What a small protease asks of an antibody

The most distinctive residue of this site is a tyrosine near the end of the target's chain. Its broad aromatic ring sits in a strand, with an arginine and a glutamate right behind it and several lysines nearby. A binder here has to suit both the ring and the charges.

The target is the ribosomal processing cysteine protease Prp from Anaerococcus, possibly just one domain of it. The binder is an antibody Fv, a heavy and a light variable domain. Every structure and every outcome below is computed; none has been checked at the bench.

Target sequence: MIDVTLLIKKEKRLGFAIKGHANFDQHGYDIVCAAVSILSYTAVNTLDYYEIDFDFFDDENEMKVSLKNSNEKSEIILNNFEIGIKTLLTNYNEYVNLNYREV

Starting binder, heavy then light: VH: EVQLVESGGGLVQPGGSLRLSCVASGLDIDESYMSWVRQAPGKGLEWVSAITGNDGSTYYSDSVKGRFTISRDSSMNTLYLQMDSLRVEDTAVYFCARHLEKIFEGEIYISNSLEYWGQGTLVTVSS VL: QSVVTQPPSVSAAPGQKVTISCSGGSFIDEDDYVSWYQQLPGTAPKLLIYDDDKRPSGIPDRFSGSKSGTSATLDITGLQTGDEADYYCGTYDVSTESLVFGGGTKLTVL

Residues are numbered sequentially along each chain, not by an antibody scheme. The tyrosine is the target's Tyr100, followed by Arg101, Glu102 and Val103. In the starting model the third heavy loop, CDR-H3, lies along this strand, while light-chain acids face the target's Lys9 and Lys10. The starting design is the first running best, and each variant is built on the running best of its moment.

Would the variant with heavy p.Asn54Thr and light p.Asp31Gln, p.Tyr33Glu and p.Asp52Thr bind the target weaker than the running best, or stronger? Weaker, most likely, according to the model. Before the edits, heavy Asn54 in CDR-H2 hydrogen-bonds to the target's Thr5 and light Asp52 in CDR-L2 forms a salt bridge with Lys10. In CDR-L1, light Asp31 rests on Lys9 and light Tyr33 on Lys10 and Glu102. Afterward the model cannot place any of the four new side chains with confidence. Two acids facing lysines are gone, which may contribute, but the edits came together and none can be blamed alone. The running best is unchanged.

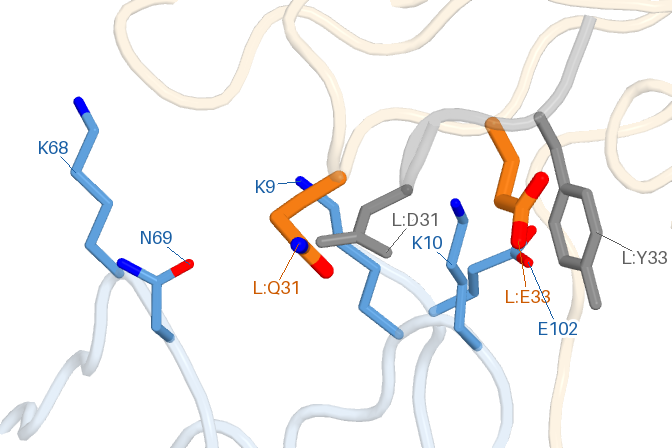
Light p.Asp31Gln and p.Tyr33Glu near the target's Lys9, Lys10 and Glu102 (blue), with old side chains in gray and new ones in orange. The close-ups each come from a single predicted structure, whose polar contacts are dashed; the text goes by what most predictions agree on, which may be fewer bonds.

Is it correct to say that the heavy p.Glu105Ser variant outperforms the running best in binding the target? Incorrect; it is predicted to underperform. Heavy Glu105, in CDR-H3, forms a salt bridge with the target's Arg13. Serine is shorter and uncharged, and it finds no lasting contact in the model. Losing that charge pair is the likely reason, and glutamate stays.

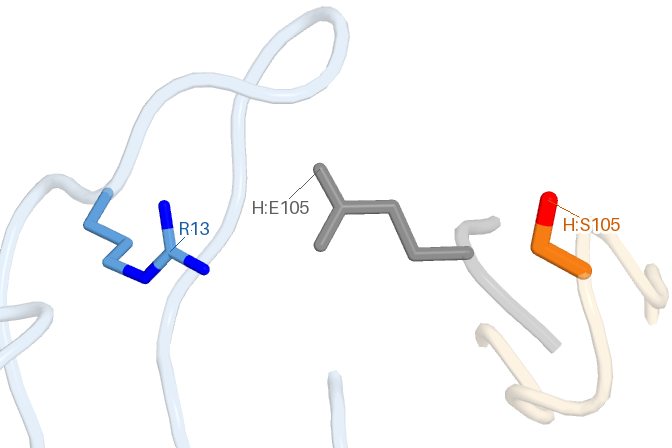
Heavy p.Glu105Ser, with the target's Arg13.

Is it true, as my colleague thinks, that the heavy p.Ile110Glu variant binds the target more poorly than the running best? I would value your opinion. No, it is predicted to bind more strongly. Position 110 sits in CDR-H3, where its backbone pairs with the backbones of the target's Tyr100 and Glu102. That pairing survives the edit, although heavy Tyr33 loses its packing on Arg101. The contacts show no new partner for the glutamate itself, but a negative charge close to Arg101 is a plausible benefit. Heavy Glu110 is carried forward.

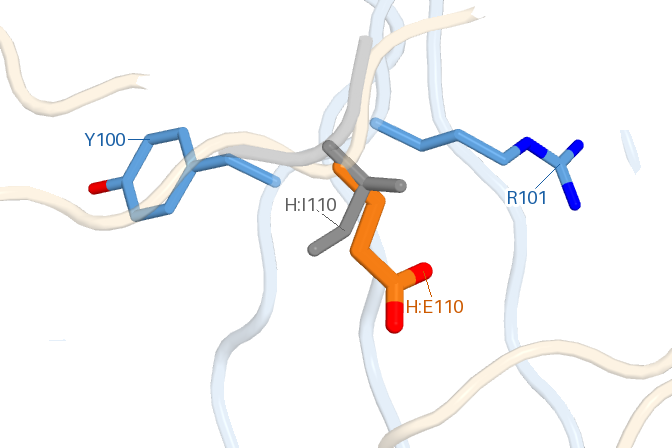
Heavy p.Ile110Glu beside the target's Tyr100 and Arg101.

Could you possibly give me your verdict on heavy p.Lys102Leu, p.Glu107Gly and p.Asn112His with light p.Asp51Asn: a help, a hindrance, or neither for binding the target? Neither, really; predicted binding is about the same. In CDR-H3, leucine gives up the salt bridge of heavy Lys102 with the target's Glu102, and glycine gives up that of heavy Glu107 with Lys86. Heavy His112 keeps the side-chain hydrogen bond that Asn112 makes to the backbone of Glu102, and adds a backbone hydrogen bond and packing there. Light Asn51, in CDR-L2, removes a negative charge that sat close to Glu102. Heavy Asp55 also picks up a salt bridge with Arg101. Gains and losses may cancel, but the bundle hides each edit's share. It is not carried forward.

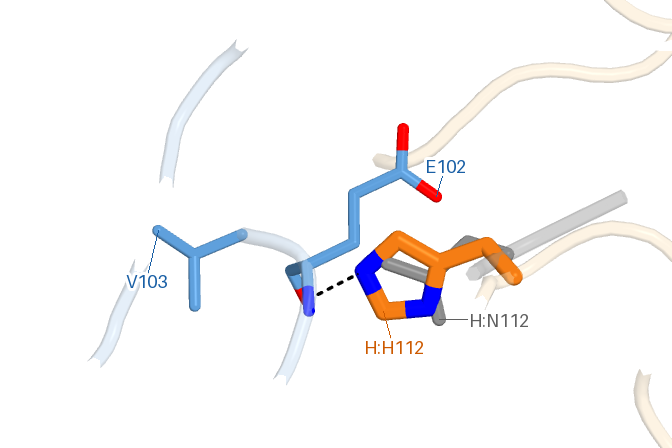
Heavy p.Asn112His next to the target's Glu102 and Val103.

Might the heavy p.Gly56Glu variant be expected to bind the target more poorly? No; binding should be similar, by the prediction. Heavy Gly56, in CDR-H2, only grazes the target's Lys19. Glutamate might have been expected to pair with that lysine, yet the model gives it no lasting contact. With little lost and nothing gained, a level result makes sense. The glycine stays.

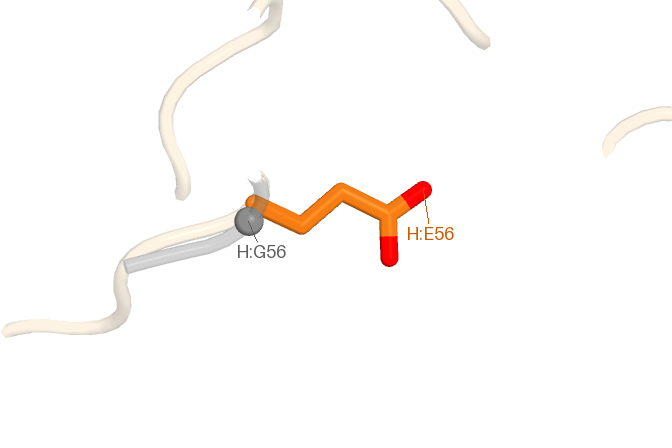
Heavy p.Gly56Glu, with no target residue close enough to be drawn.

Would the heavy p.Asp55Tyr variant bind the target weaker than the running best, or stronger? Probably neither; the two are predicted to be roughly equal. Heavy Asp55, in CDR-H2, packs against the target's Asp3 and offers a backbone hydrogen bond to Lys19. The larger tyrosine covers Asp3, Lys19 and Gly20, and its side chain hydrogen-bonds to the backbone of Gly20. Meanwhile heavy Asn54 loses its packing on Asn99. The extra contacts bring no predicted gain, and they do not explain why. Aspartate stays.

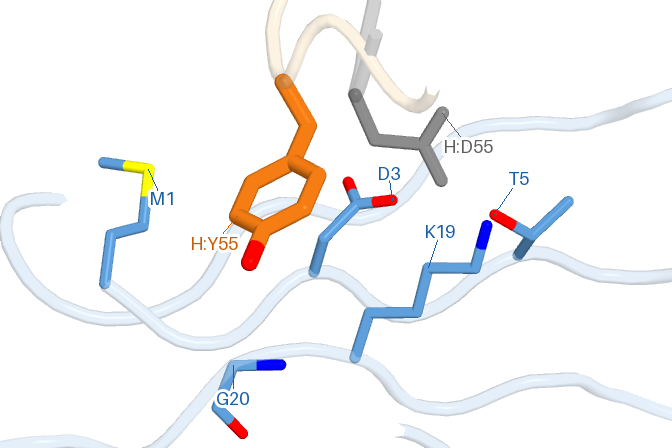
Heavy p.Asp55Tyr with the target's Asp3, Lys19 and Gly20.

Is it correct to say that the variant with heavy p.Thr52Pro and p.Ile108Leu and light p.Asp31Ser and p.Tyr92Ser outperforms the running best in binding the target? Incorrect; it is predicted to underperform by a wide margin. The two heavy edits, in CDR-H2 and CDR-H3, swap one marginal contact for another, with Arg101 and Tyr100 respectively. On the light chain, Ser31 and Ser92 barely reach the lysines and Val103 that Asp31 and Tyr92 had packed against. Heavy Glu110 also loses its backbone pairing with Tyr100, and heavy Asn112 its hydrogen bond to the backbone of Glu102. Such broad losses fit a large drop, though no single edit can be held responsible. The running best stands.

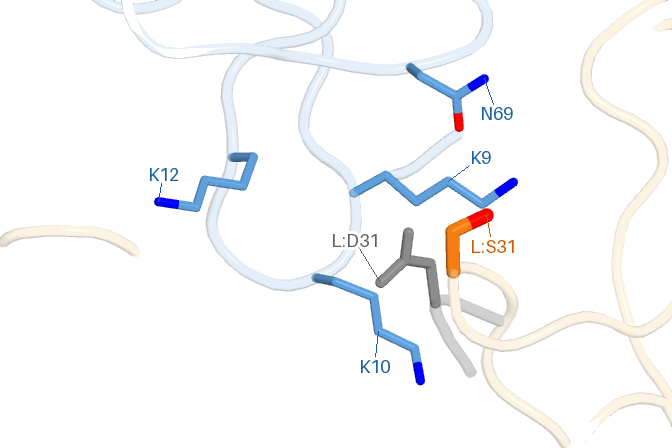
Light p.Asp31Ser near the target's Lys9 and Lys10.

Is it true, as my colleague thinks, that the heavy p.Asn112Met variant binds the target more poorly than the running best? I would value your opinion. Yes, your colleague is right, as far as the prediction goes. Methionine packs over the target's Arg101, Glu102 and Val103, so contact is not lacking. But its side chain cannot replace the hydrogen bond that heavy Asn112, in CDR-H3, makes to the backbone of Glu102. That lost polar contact probably matters more than the added packing. Asparagine stays.

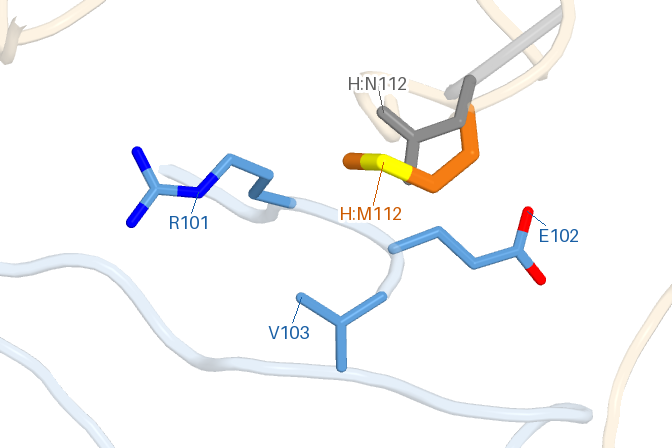
Heavy p.Asn112Met against the target's Arg101, Glu102 and Val103.

Could you possibly give me your verdict on heavy p.Gly56Ser: a help, a hindrance, or neither for binding the target? Neither, really; the predicted binding is on par. Serine, like the glycine before it, makes only a glancing contact with the target's Lys19. Heavy Glu110 now packs on Arg101, without a visible payoff. This spot in CDR-H2 seems too far out for a small polar side chain to matter. Glycine stays.

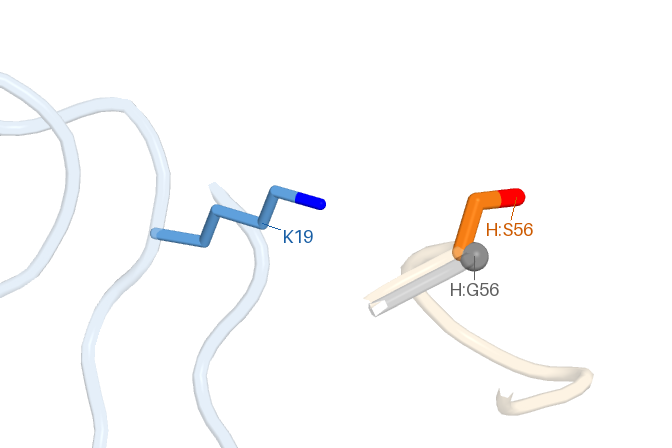
Heavy p.Gly56Ser and the target's Lys19.

Might the light p.Tyr92Asn variant be expected to bind the target more poorly? Yes, poorer binding is expected from the model. Light Tyr92, in CDR-L3, lays its ring on the target's Val103, and the smaller, more polar asparagine hardly reaches it. Heavy Phe104 gains packing on Ile8 and Arg13, and heavy Tyr109 on Arg101, but the result is still worse. Lost apolar cover over the valine is the likely cause. Tyrosine stays.

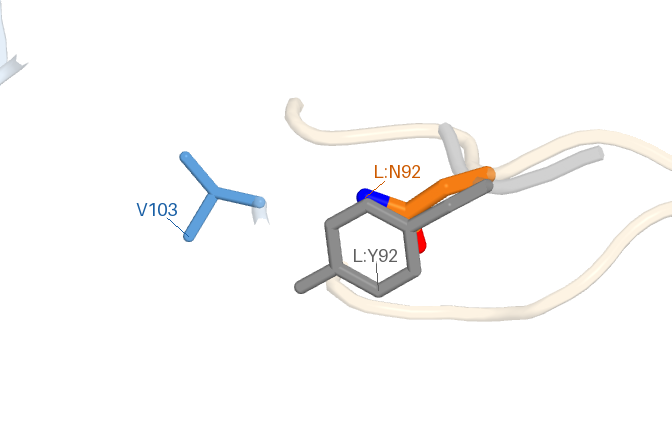
Light p.Tyr92Asn at the target's Val103.

Would the light p.Glu97Ser variant bind the target weaker than the running best, or stronger? Probably neither; the prediction has them roughly equal. Light Glu97, in CDR-L3, forms a salt bridge with the target's Lys64, and serine leaves that lysine without a partner. Since the outcome does not move, this charge pair probably adds little overall. Glutamate stays.

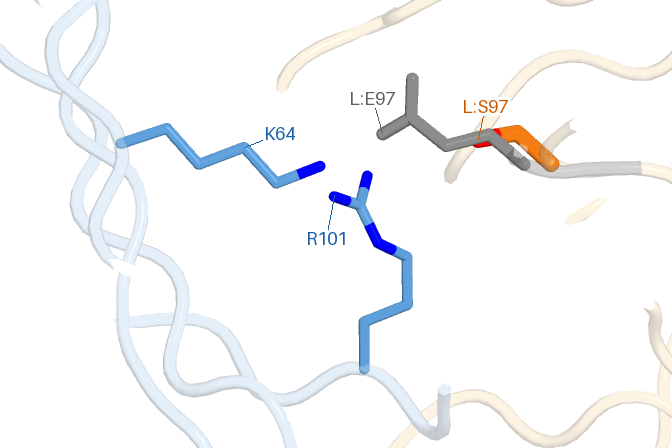
Light p.Glu97Ser, with the target's Lys64 and Arg101.

Is it correct to say that the heavy p.Glu110Asp variant outperforms the running best in binding the target? Incorrect; performance is predicted to be on par. Aspartate keeps both the negative charge and the backbone pairing with the target's Tyr100 and Glu102. Heavy Phe104 also packs on Ile8 and Arg13. The shorter acid appears to do the same job as the longer one, so glutamate stays.

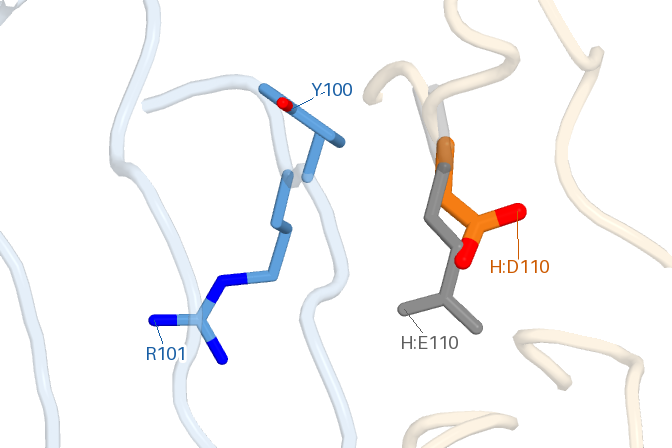
Heavy p.Glu110Asp beside the target's Tyr100 and Arg101.

Is it true, as my colleague thinks, that the heavy p.Glu110Tyr variant binds the target more poorly than the running best? I would value your opinion. Yes, your colleague is right, on the model's evidence. With tyrosine here, the backbone pairing with the target's Tyr100 and Glu102 fades to slight contact, and the negative charge near Arg101 disappears. Either loss could account for the decline. Glutamate stays.

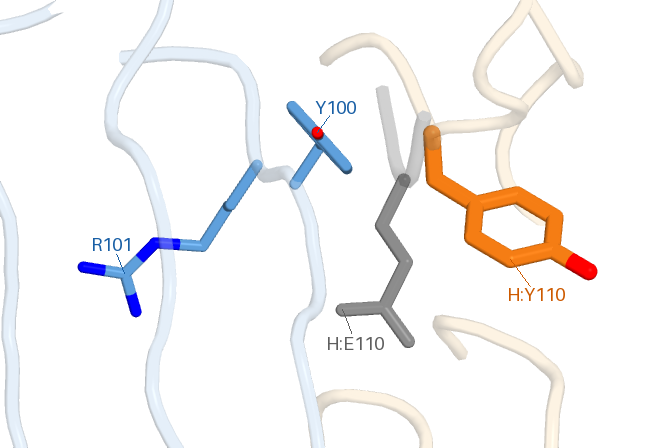
Heavy p.Glu110Tyr beside the target's Tyr100 and Arg101.

Could you possibly give me your verdict on heavy p.Glu107Tyr: a help, a hindrance, or neither for binding the target? A help, and a large one, in the prediction. Heavy Glu107, in CDR-H3, holds a salt bridge with the target's Lys86 and touches Tyr100. Tyrosine gives up the salt bridge but packs across Lys86, Leu98 and Tyr100. A broad aromatic side chain probably suits this partly apolar patch better than a charged one. Around it, heavy Ile108 gains backbone pairing with Tyr100, and heavy Glu110 packs on Arg101. Heavy Tyr107 joins the running best.

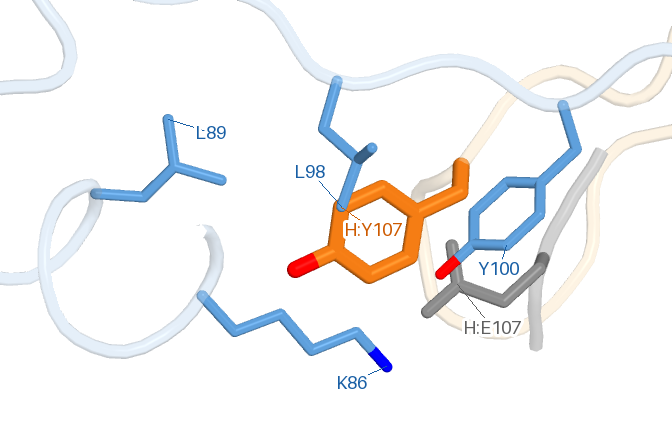
Heavy p.Glu107Tyr with the target's Lys86, Leu98 and Tyr100.

Might the variant with heavy p.Thr52Ser, p.Ile103Glu, p.Glu105Ser and p.Tyr109Leu be expected to bind the target more poorly? No; it should bind better, by the prediction. Heavy Ser52, in CDR-H2, loses the packing of Thr52 on Arg101, and position 103, in CDR-H3, has no lasting contact before or after. Heavy Glu105 no longer holds Arg13 in this running best, so serine gives up nothing there. It now hydrogen-bonds to Glu82 and Lys86 and packs on Tyr100. Heavy Leu109 spreads over Ile8, Tyr100, Arg101 and Glu102, where Tyr109 packed on Tyr100 alone. These new contacts at 105 and 109 may drive the gain, but the four edits were not separated. All four are carried forward.

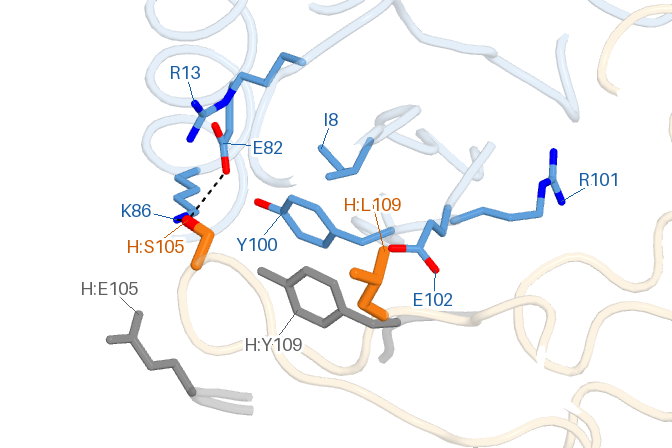
Heavy p.Glu105Ser and p.Tyr109Leu among the target's Ile8, Glu82, Lys86, Tyr100 and Arg101.

That last variant is the overall best, predicted to bind far more strongly than the starting design.

Final binder, heavy then light: VH: EVQLVESGGGLVQPGGSLRLSCVASGLDIDESYMSWVRQAPGKGLEWVSAISGNDGSTYYSDSVKGRFTISRDSSMNTLYLQMDSLRVEDTAVYFCARHLEKEFSGYILESNSLEYWGQGTLVTVSS VL: QSVVTQPPSVSAAPGQKVTISCSGGSFIDEDDYVSWYQQLPGTAPKLLIYDDDKRPSGIPDRFSGSKSGTSATLDITGLQTGDEADYYCGTYDVSTESLVFGGGTKLTVL

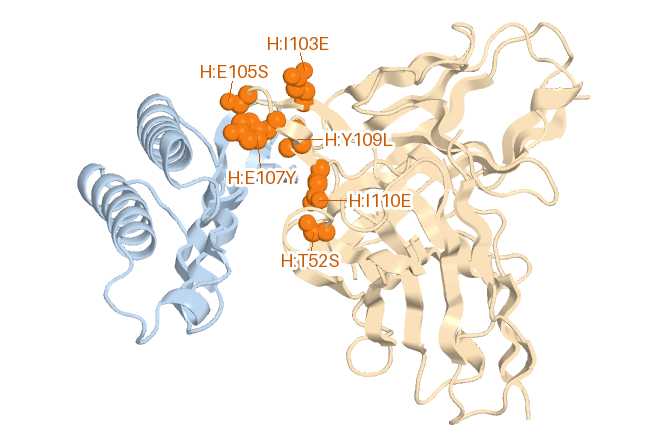
The whole final complex, with the target in pale blue, the binder in pale orange and the side chains that differ from the start as orange spheres.

What does this target want from a binder? The predictions favor a CDR-H3 that lies along the strand from Leu98 to Glu102 and covers Tyr100. At heavy 107 they favor a broad aromatic side chain, the clearest single gain. At heavy 110 they favor an acid, glutamate or aspartate, over isoleucine or tyrosine. Heavy 112 calls for a polar side chain that can hydrogen-bond to the backbone of the target's Glu102; methionine is best avoided. Light 92 should keep its tyrosine on Val103, since asparagine is predicted to weaken binding.

Other lessons are less certain. Leucine at heavy 109 looks promising, but only as part of a bundle. Serine at heavy 105 depends on its surroundings: predicted worse while glutamate held Arg13, yet part of a better design once that bridge had gone. Light Asp31 and Asp52 suit the target's Lys9 and Lys10, and replacing them featured only in weaker bundles, so keeping them is the cautious choice. Heavy 55 and 56 and light 97 tolerate the changes tried, so they offer room to vary but little predicted gain.